The target is a group 1 glycosyl transferase from Nonlabens.

Target sequence: MRILQIIDSLHPGGAERMAVQIANALTEKVELSALCCTREEGVLKEQLDNEVAYRFANRKGRIGISGIARMHKFVQNLKITHIHAHGTSCYTAFLLKILNPHLKLIWHDHYGNAEMLDQRPTRLLRIMAKKMDAIIVVNEQLERWARQLKPKGNVFFLANFSVKDSIFPETEDRIPGNHSQRVVCLANLRPQKNHPMLLEVWRDIVSLHPDWSLLLVGMDFQDQYSQNLQKFITQNQLQDRVFMLGTRTDVADILKQCQIGVLSSKSEGLPLSLLEYGNAGLPVVATNVGACKQVIGDDGFIAELESPSVFKKYLLDLINDPALRSEIGLKFQKRIEKKYSQQPYLTTLSQIYSSL

Starting binder, a 92-residue minibinder: MSEDEMDQRYFNLILHRILTNQLDAMKKGKIGNGNHKEEAEAFEEPMEEAYEKIKNEDFDGAADILFDIAEELAEIFPEMDEFGSKEALKIL

Predicted complex (target, then binder):
């Protein structure tokens, strides 16, 4: 099998990391592993294994014929057998499938707004689904939704994995906060990550635990959402205890220096942040959205989105009890290693590819 | 003809139409500065070859020619990728 991953962007994100991780991992499993970035290159390109054949299509505009031409040539030159399209790249992959009907087309739906599925446009997706030999989804809500598209092939639920031994640089600078008193939120600064709720909770916590710090790690778009977070921090005198670190490449090293992982999202697919927390052995508190409860199971704390007081209570329980942190962190780590490791994922994915 | 083959034919005809519109714009001086008639005329023979391949159901051969033309035009005029697609899509 000769497998091409297609993704629209290589800027940091969940779908983008999965595409790169799959491409890298497949180098040992298939005859050829390739990745095509269609529209915007990014820092994740640097994490591609040298054995992964890479092409930037530079597709511009609504159709972008020359970009499609570059991809078609890449597919032909490499004798690609399977196209695995991530997220919105399904539109490009659909055109390639029309032009090359012998290709097997897999669409991997990473939709991050699982709670808003009723509002998701479906007209074009239903047309394209008739050419999809498989659809991979990241949670059970998406599985039911995707079956309604009546695709040509089957719908498969396949939870994400995280690479435990990544080749990320070590932390060069000292991270803020007191040793052994750090809570981390690993999420880009987007409205669906619901940082305002987390900051309100933290304001109450800091009055009880003034030595604890909150680290916000993730891309800062320097937009109105980011400005509102900065205003909240300033207005509530949190500048010495809440730190916005931006985009980091040393995430694994940062997590080793933290004690509690949190995710306050109001919408998720399957958040890779939880897998990274588990691999780092962090106890977690998360909202019950997307696959968060499925990932955490009984080995962490889940609060309903409408119950920030319960979220606060769980976070305080972990702050107040180092033995509880260690116990839950170890349980969560073992769960992630058992259920979300690379080898079981690749075994299932290879079976999907071979079944087509 | 199978459904897949009908889809291939249809999309090759759309690609051919888009490139025809792009070449016509070059001849009429609507892209870049000045008239590019001689440059556009250099593509007439491969465009005719691609159309004959579509008629003969050689869709892979047609697509190869059309995509080579598309890449060459975009190298000459980077704005070319946006030109001509609106009107070709209206025929759909």
């Amino acid at each position: 099998m000769r497998i091409l991953q297609i993704i629209d962007s290589l800027h940091p994100g969940g779908a983008e990391r999965m595409a790169v991780q799959i491409a890298n991992a497949l180098t040992e499993k298939v005859e050829l592993s390739a990745l095509c970035c269609t529209r915007e290159e990014g820092v994740l390109k640097e994490q591609l294994d040298n054995e992964v054949a890479y092409r930037f299509a530079n597709r511009k505009g609504r159709i972008g014929i020359s970009g499609i031409a570059r991809m078609h040539k890449f597919v032909q030159n490499l004798k690609i057998t399977h196209i695995h399209a991530h997220g919105t790249s399904c539109y490009t992959a659909f055109l390639l499938k029309i032009l090359n009907p012998h290709l097997k087309l897999i669409w991997h739906d990473h939709y991050g707004n699982a709670e808003m599925l009723d509002q998701r446009p479906t007209r074009l997706l239903r047309i394209m689904a008739k050419k999809m030999d498989a659809i991979i989804v990241v949670n059970e809500q998406l599985e039911r939704w995707a079956r309604q598209l009546k695709p040509k092939g089957n719908v498969f639920f396949l939870a994400n994995f995280s690479v435990k031994d990544s080749i990320f640089p070590e932390t060069e600078d000292r991270i803020p906060g007191n040793h052994s008193q750090r809570v981390v939120c690993l999420a880009n600064l987007r409205p669906q990550k619901n940082h305002p709720m987390l900051l309100e909770v933290w304001r109450d916590i800091v009055s009880l635990h003034p030595d604890w710090s909150l680290l916000l790690v993730g891309m800062d778009f320097q937009d109105q959402y980011s400005q509102n977070l900065q205003k909240f921090i300033t207005q509530n005198q949190l500048q010495d205890r809440v730190f916005m670190l931006g985009t980091r490449t040393d995430v694994a090293d940062i997590l080793k220096q933290c004690q509690i992982g949190v995710l306050s999202s109001k919408s998720e697919g399957l958040p890779l942040s939880l897998l990274e927390y588990g691999n780092a052995g962090l106890p977690v508190v998360a909202t019950n959205v997307g696959a968060c409860k499925q990932v955490i199971g009984d080995d962490g704390f889940i609060a309903e989105l409408e119950s920030p007081s319960v979220f606060k209570k769980y976070l305080l329980d972990l702050i107040n009890d180092p033995a509880l942190r260690s116990e839950i962190g170890l349980k969560f780590q073992k769960r992630i290693e058992k259920k979300y490791s690379q080898q079981p994922y690749l075994t299932t994915l290879s079976q999907i590819y071979s079944s087509l | 003809m199978s459904e897949d083959e009908m889809d291939q034919r249809y999309f090759n005809l759309i690609l051919h139409r888009i490139l025809t519109n792009q070449l016509d714009a070059m001849k009429k001086g609507k892209i870049g500065n000045g008239n590019h008639k001689e440059e556009a005329e250099a593509f007439e023979e491969p465009m005719e070859e691609a159309y004959e391949k579509i008629k003969n159901e050689d869709f892979d051969g047609a697509a190869d020619i059309l995509f080579d033309i598309a890449e060459e035009l975009a190298e000459i005029f980077p704005e070319m990728d946006e030109f001509g697609s609106k009107e070709a899509l209206k025929i759909l």

Every structure and every binding outcome described here was computed from predicted interfaces; none has been measured.

## Trial 1: F67→R + S85→I

The first mutant put arginine at position 67 on helix 3 and isoleucine at position 85 on helix 4. It ranked far lower in the prediction than the parent, meaning the best design so far, which here was the starting binder. In the parent, F67 sat in a largely greasy patch, packed against the target's I65, I68, A69, H72 and L99, while S85 touched the target's I63. The mutant was given no dependable placement, so its new contacts can't be read. A charged arginine probably suited that greasy patch poorly, but the edits came together and the share of each is unknown. The parent stayed as it was.

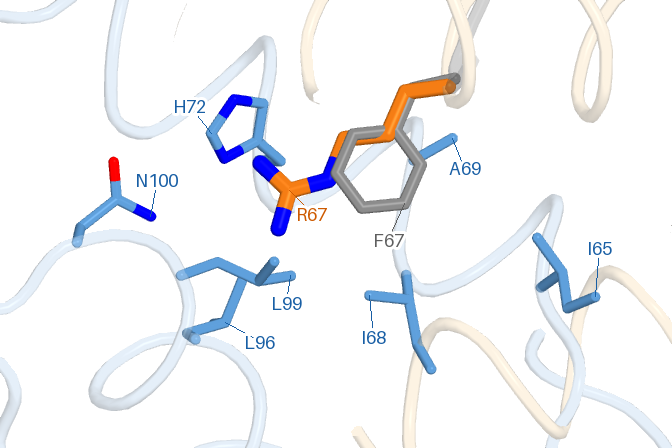
F67→R laid onto the parent's pose, with the old side chain in gray, the new one in orange and the target's I65, I68, A69, H72, L96, L99 and N100 in blue. The close-ups each come from a single predicted structure, whose polar contacts are dashed; only those that persist from model to model count as bonds in the text.

## Trial 2: Q8→G + I18→L + L89→Y

Two edits fell on helix 1, Q8→G and I18→L, and one on helix 4, L89→Y. The modelled interface deteriorated badly against the same parent. Q8 had hydrogen-bonded through its side chain to the backbone of the target's L99 and packed on P101. I18 had rested on the target's I65, and L89 on I63. Glycine has no side chain with which to replace what Q8 did, which may be part of the loss. The model was too unsure of the mutant's position to show what the other two edits did, and nothing separates the three. None was kept.

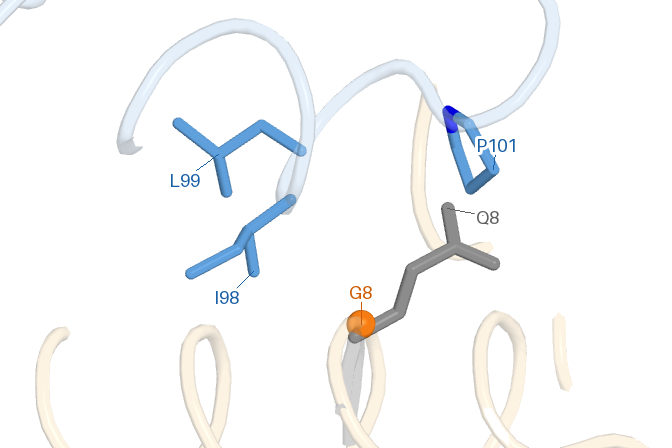
Q8→G on helix 1, shown with the target's I98, L99 and P101.

## Trial 3: Q8→D

This mutant had a single edit, glutamine to aspartate at position 8 on helix 1. It came out far behind the parent in the prediction, and here the drop belongs to one residue. The parent's Q8 held the backbone of the target's L99 with a side-chain hydrogen bond and packed on P101. Aspartate is shorter and carries a negative charge; the likeliest reading is that it could not stand in for glutamine's longer, neutral side chain. With no trustworthy pose for the mutant, that remains an inference. Q8 stayed in the parent.

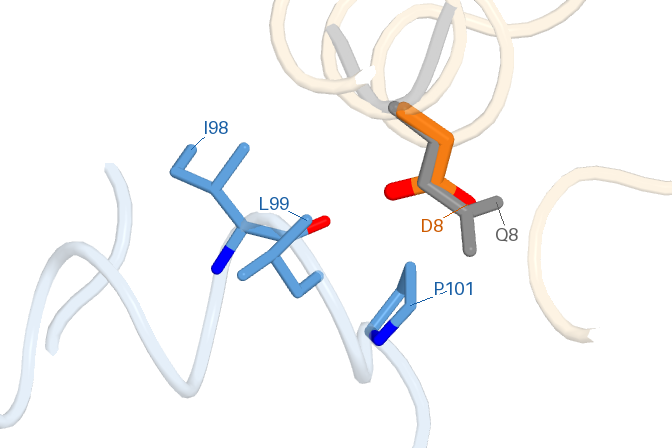
Q8→D laid onto the parent's pose, near the target's I98, L99 and P101.

## Trial 4: D81→M

Here helix 4 took one edit, aspartate to methionine at position 81. The mutant ranked far lower than the parent in the prediction. D81 had been doing several jobs at once: it packed on the target's G64 and S66, and its side chain hydrogen-bonded both to the backbone of S66 and to the S66 side chain. Methionine is nonpolar and poorly equipped to replace those hydrogen bonds, which probably explains much of the fall. The model offered no reliable position for the mutant, so no substitute contacts can be named. The parent kept D81.

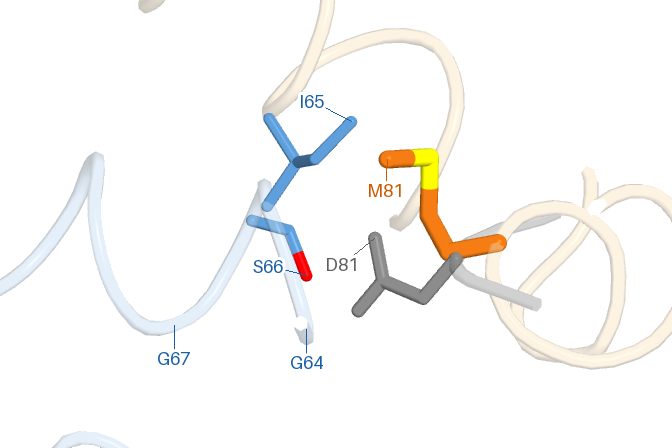
D81→M laid onto the parent's pose, beside the target's G64, I65, S66 and G67.

## Trial 5: Q8→R + E82→D + L89→K

Position 8 on helix 1 became arginine, while helix 4 took E82→D and L89→K. In the prediction, this mutant was roughly level with the parent. R8 still packed on the target's P101 but lost the hydrogen bond to the backbone of L99. D82 packed on the target's G61, where E82 had made only marginal contact with K60 and G61. K89 gave up L89's packing on I63 and placed a positive charge near the target's R62, an unfavorable pairing. Small gains and losses may have offset one another, though the three edits can't be told apart. With no clear gain, the parent was left unchanged.

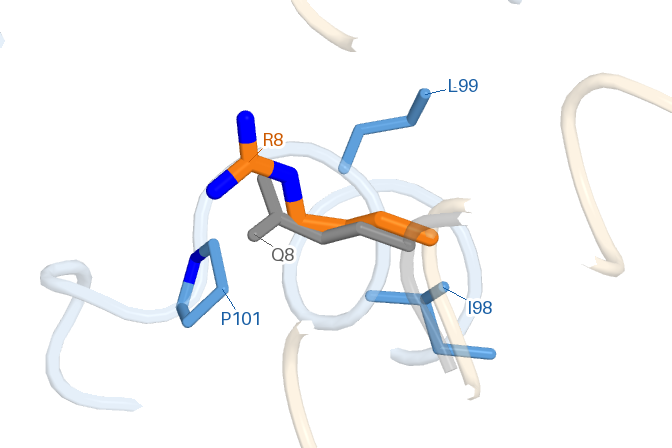
Q8→R on helix 1, with the target's I98, L99 and P101.

## Trial 6: D7→Y + Q8→R

Neighboring residues on helix 1 changed together, aspartate to tyrosine at 7 and glutamine to arginine at 8. Again the prediction hardly separated mutant from parent. D7 had formed a salt bridge with the target's K131; Y7 lost it but packed on I98 and K131. R8 packed on I98 and P101 without Q8's hydrogen bond to the backbone of L99. Elsewhere, the binder's E3 picked up a salt bridge with K131, and D81 no longer packed on S66. E3 may have made up for the charge lost at position 7, which would fit the level result. Neither edit was carried forward.

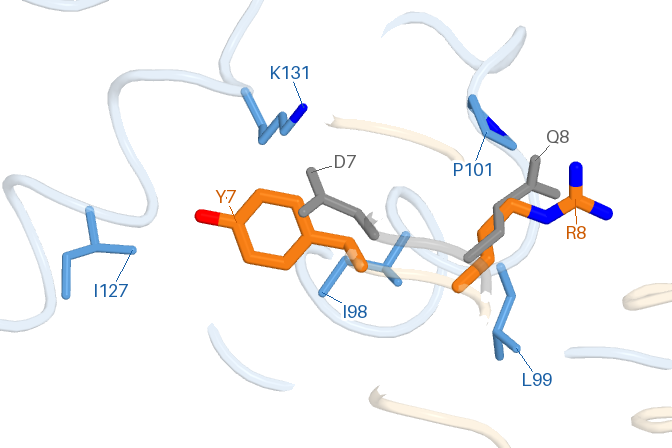
Q8→R and D7→Y on helix 1, facing the target's I98, L99, P101, I127 and K131.

## Trial 7: S85→D

The only edit was serine to aspartate at position 85 on helix 4. The mutant came out ahead of the parent in the prediction, by a plain margin. S85 had merely packed on the target's I63. D85 kept that contact and added side-chain hydrogen bonds to the backbone of R62, I63 and G64. An acidic side chain probably suits this loop, which offers backbone to bond with and carries the positive charges of K60 and R62. Helix 3 shifted its contacts too: F67 and A70 lost their packing on I65 and E71 its packing on A69, while D64 gained a hydrogen bond to H72. On helix 1, Q8 now packed on L99. D85 was carried forward into a new parent.

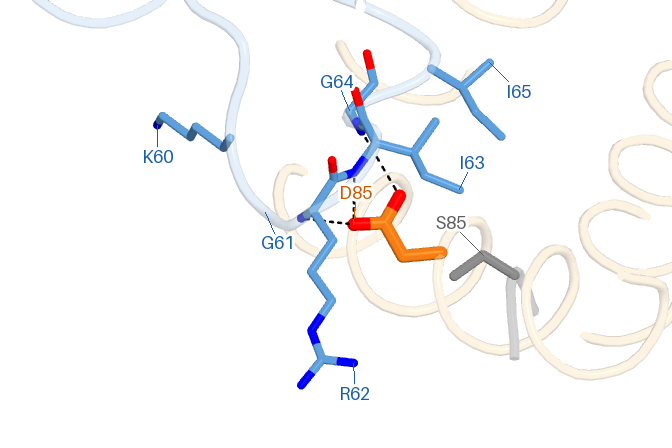
S85→D on helix 4, with the target's K60, G61, R62, I63, G64 and I65.

## Trial 8: A74→G + D81→N + L89→F

Built on the parent with D85, this mutant changed A74→G on helix 3 and D81→N and L89→F on helix 4. Its predicted rank fell far below the parent's. A74 had lain at the edge of contact with the target's S66 and L89 at the edge of contact with R62, so neither had much to lose. D81 had far more: packing on G64 and S66, and hydrogen bonds to the S66 backbone and side chain. Asparagine is close to aspartate in size but has no charge, which may have mattered. Still, the mutant's placement was uncertain and the edits were bundled, so no single one can be blamed. All three were dropped.

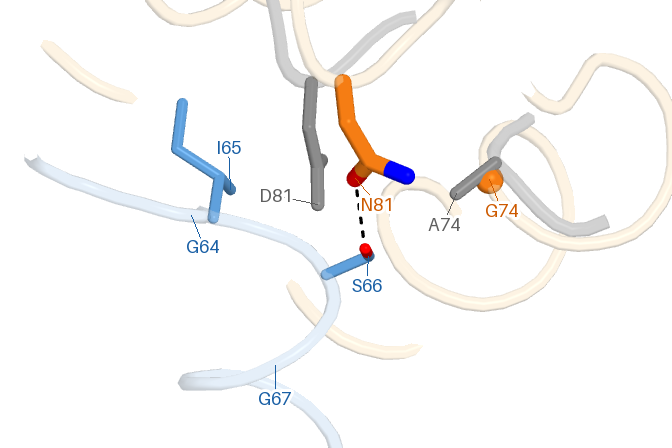
D81→N and A74→G, around the target's G64, I65, S66 and G67.

## Trial 9: D81→M + D85→N

Both aspartates that helix 4 presented to the target were replaced, position 81 by methionine and position 85 by asparagine. The modelled interface was far worse than the parent's. D81 had supplied the packing and hydrogen bonds at G64 and S66; D85 had bonded to the backbone of R62, I63 and G64 and packed on I63. Removing two negative charges beside a loop that contains K60 and R62 plausibly hurt. No firm pose emerged to show what was left, and the trial can't say how much D85→N cost by itself. The parent kept both aspartates.

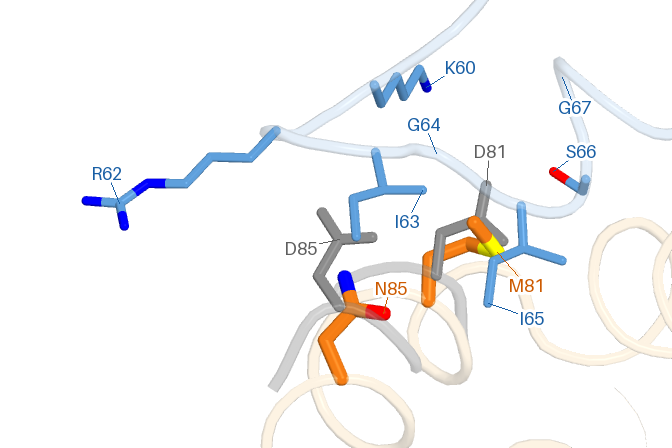
D85→N and D81→M laid onto the parent's pose, with the target's K60, R62, I63, G64, I65, S66 and G67.

## Trial 10: D7→L + F11→W + D81→F

Helix 1 received D7→L and F11→W, and helix 4 received D81→F. This mutant ranked far behind the parent in the prediction. D7 had packed on the target's I98 and made a salt bridge with K131, F11 had packed on L95 and I98, and D81 had held G64 and S66. Leucine and phenylalanine can't form the charged or hydrogen-bonded contacts that the two aspartates made, a likely source of the loss. F11→W, one aromatic for another, can't be judged separately, and the model gave no secure placement to inspect. No edit was kept.

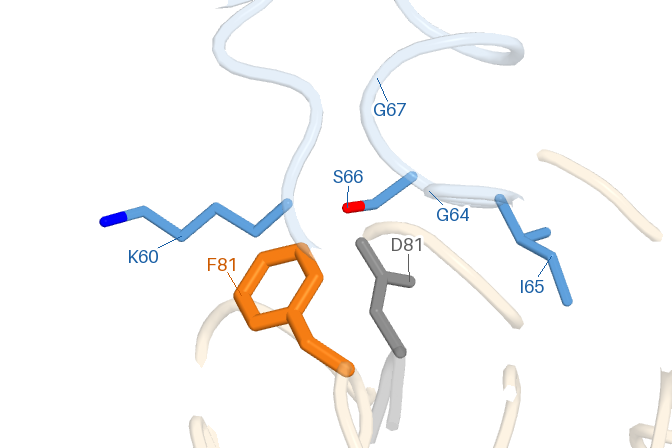
D81→F on helix 4, with the target's K60, G64, I65, S66 and G67.

## Trial 11: D4→S + D81→N

Serine replaced D4 on helix 1, and asparagine replaced D81 on helix 4. In the prediction, the mutant landed far below the parent. This time the contacts could be followed. S4 still packed on the target's P101 but lost D4's salt bridge with K131. N81 kept a hydrogen bond to the S66 side chain but lost the one to the S66 backbone, along with the packing on G64 and S66. Q8 also stopped packing on L99. Both edits removed a negative charge, and both sites lost contacts, so the damage was probably shared in some unknown proportion. The parent was unchanged.

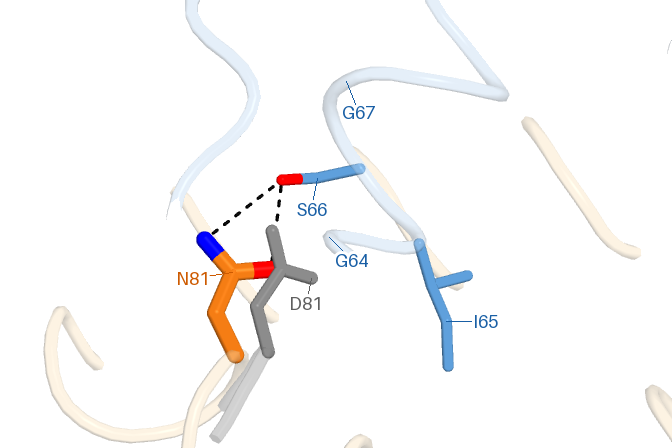
D81→N on helix 4, beside the target's G64, I65, S66 and G67.

## Trial 12: L15→M + E71→Y

This mutant exchanged leucine for methionine at position 15 on helix 1 and glutamate for tyrosine at position 71 on helix 3. It, too, was predicted to be far worse than the parent. L15 had made slight contact with the target's I65, and M15 held no lasting contact at all. E71 had packed on R70 and K73 and formed a salt bridge with K73; Y71 kept only the packing on R70. Tyrosine, being uncharged, could not maintain that salt bridge, a plausible cause. Q8 lost its packing on L99 as well, and the two edits were never tested apart. Both were left out.

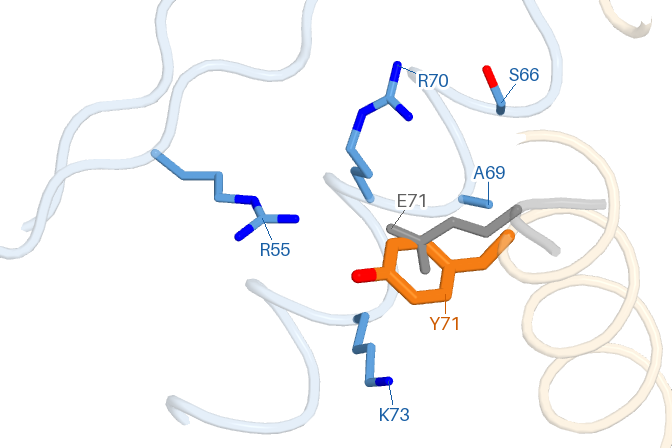
E71→Y on helix 3, with the target's R55, S66, A69, R70 and K73.

## Trial 13: E49→K + D64→N + I76→A

The edits were E49→K on helix 2 and D64→N and I76→A on helix 3. The mutant ranked higher than the parent in the prediction, a plain improvement. Only position 64 touched the target: D64 had hydrogen-bonded to H72, and N64 bonded to both H72 and Q76. Neutral, polar asparagine seems well matched to these polar neighbors. Positions 49 and 76 had no lasting contact before or after, and E71 lost its packing on K73. The contact at 64 is suggestive, but the contacts can't show whether the other two edits helped. All three passed into the new parent.

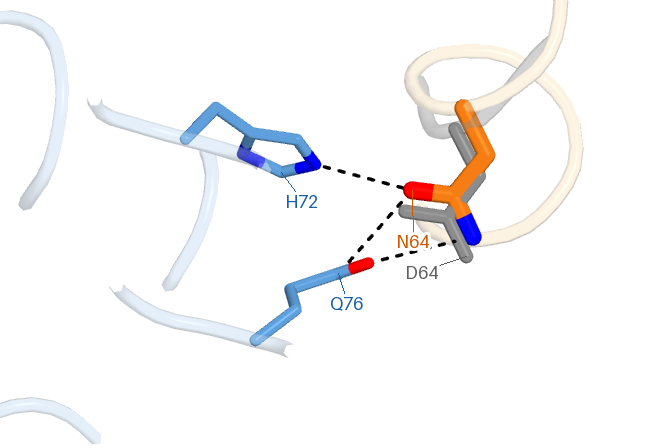
D64→N on helix 3, reaching the target's H72 and Q76.

## Trial 14: N33→D + F67→L

Asparagine became aspartate at position 33, in a loop, and phenylalanine became leucine at position 67 on helix 3. The mutant moved plainly ahead of its parent in the prediction. F67 had packed on the target's I68, A69, H72 and L99; L67 kept all of these except I68. Leucine is smaller but still greasy, so it may simply fit this patch better. Position 33 made no steady contact with the target in either design, and its contribution is unknown. D33 and L67 both joined the parent, alongside D85, K49, N64 and A76.

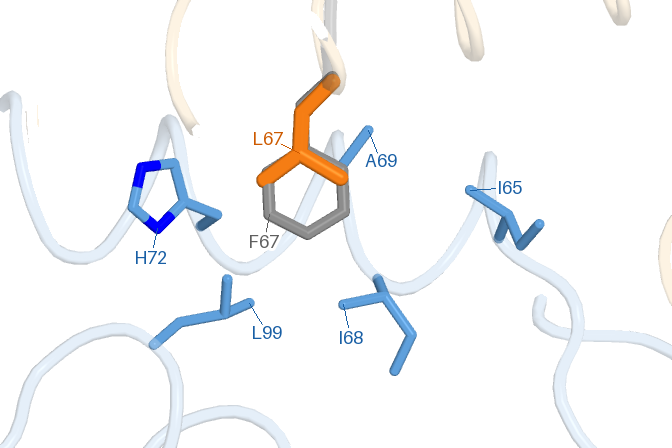
F67→L on helix 3, with the target's I65, I68, A69, H72 and L99.

## Trial 15: D81→M

Methionine was tried again at position 81 on helix 4, alone, in the updated parent. The prediction placed this mutant far below the parent. D81 had still been packing on the target's G64 and S66 and hydrogen-bonding to the S66 backbone and side chain. In the mutant the binder adopted a different pose, with M81 against P101, a residue that helix 1 had covered in the parent. Losing a polar, charged anchor probably helped unsettle the original arrangement. D81 remained.

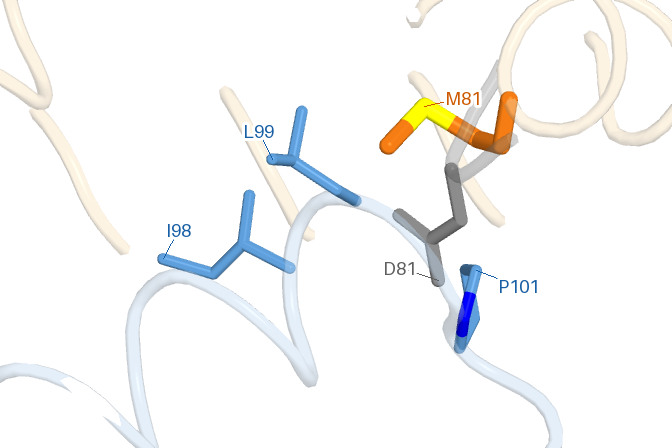
D81→M in its own pose, with the old binder laid onto it and the target's I98, L99 and P101 drawn.

## Trial 16: D81→N

The same position on helix 4 was changed to asparagine, with no other edit. The mutant ranked lower than the parent in the prediction, a plain loss. N81 kept its hydrogen bond to the S66 side chain but lost the one to the S66 backbone and the packing on G64 and S66. N64 gained a hydrogen bond to Q76, while F11 lost its packing on L95 and E71 its packing on R70. Since asparagine is nearly the size of aspartate, the missing charge is the likeliest reason. The parent stood.

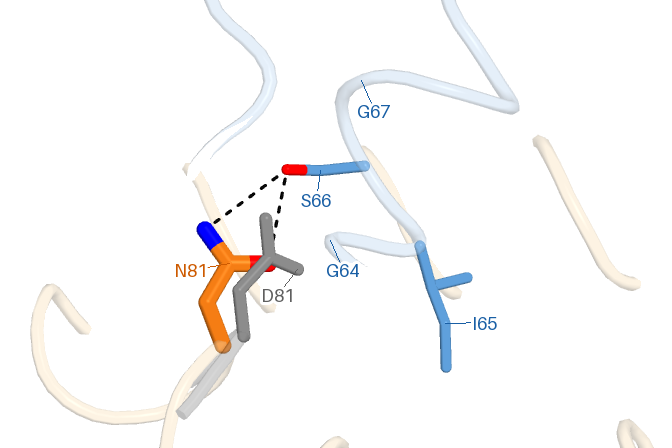
D81→N on helix 4, with the target's G64, I65, S66 and G67.

## The design that ranked highest

The best design overall was the mutant from trial 14, carrying N33→D, E49→K, D64→N, F67→L, I76→A and S85→D. Its predicted rank was far above the starting binder's.

Final binder sequence: MSEDEMDQRYFNLILHRILTNQLDAMKKGKIGDGNHKEEAEAFEEPMEKAYEKIKNEDFDGAANILLDIAEELAEAFPEMDEFGDKEALKIL

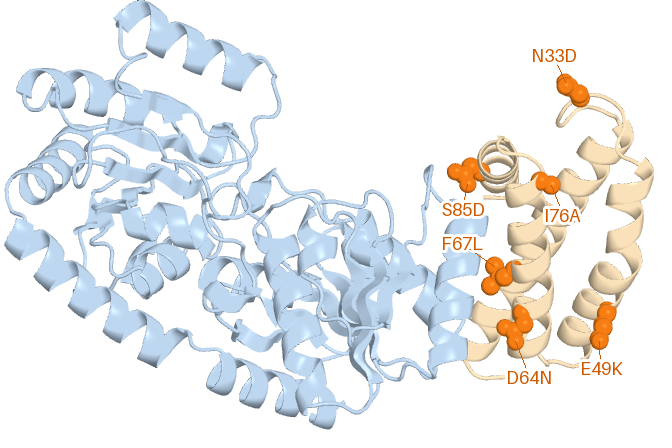
The whole final complex, with the target in pale blue, the binder in pale orange and the side chains that differ from the start as orange spheres.

## What this target wants from a binder

The predictions favor acidic side chains on helix 4, facing the target's loop from K60 to G64 and the start of the helix after it. Aspartate at 81 is the clearest requirement: methionine and asparagine each lost when tried alone, and phenylalanine lost in a bundle. Aspartate at 85 gained on its own over serine; isoleucine and asparagine appeared there only in losing combinations.

On helix 1, position 8 favors a long polar side chain. Glutamine served best, aspartate alone was predicted far worse, and arginine held level in two combinations. D4 and D7 suit the target's K131, though tyrosine at 7 was tolerated alongside Q8→R.

Helix 3 needs a greasy residue at 67, where leucine is favored and arginine looks risky; both came with other edits. Asparagine at 64 suits H72 and Q76, and glutamate at 71 suits the basic R55 and K73, again with the doubt that bundled edits leave.

What the predictions advise against is trading the helix 4 aspartates for greasy or neutral side chains, or shortening position 8.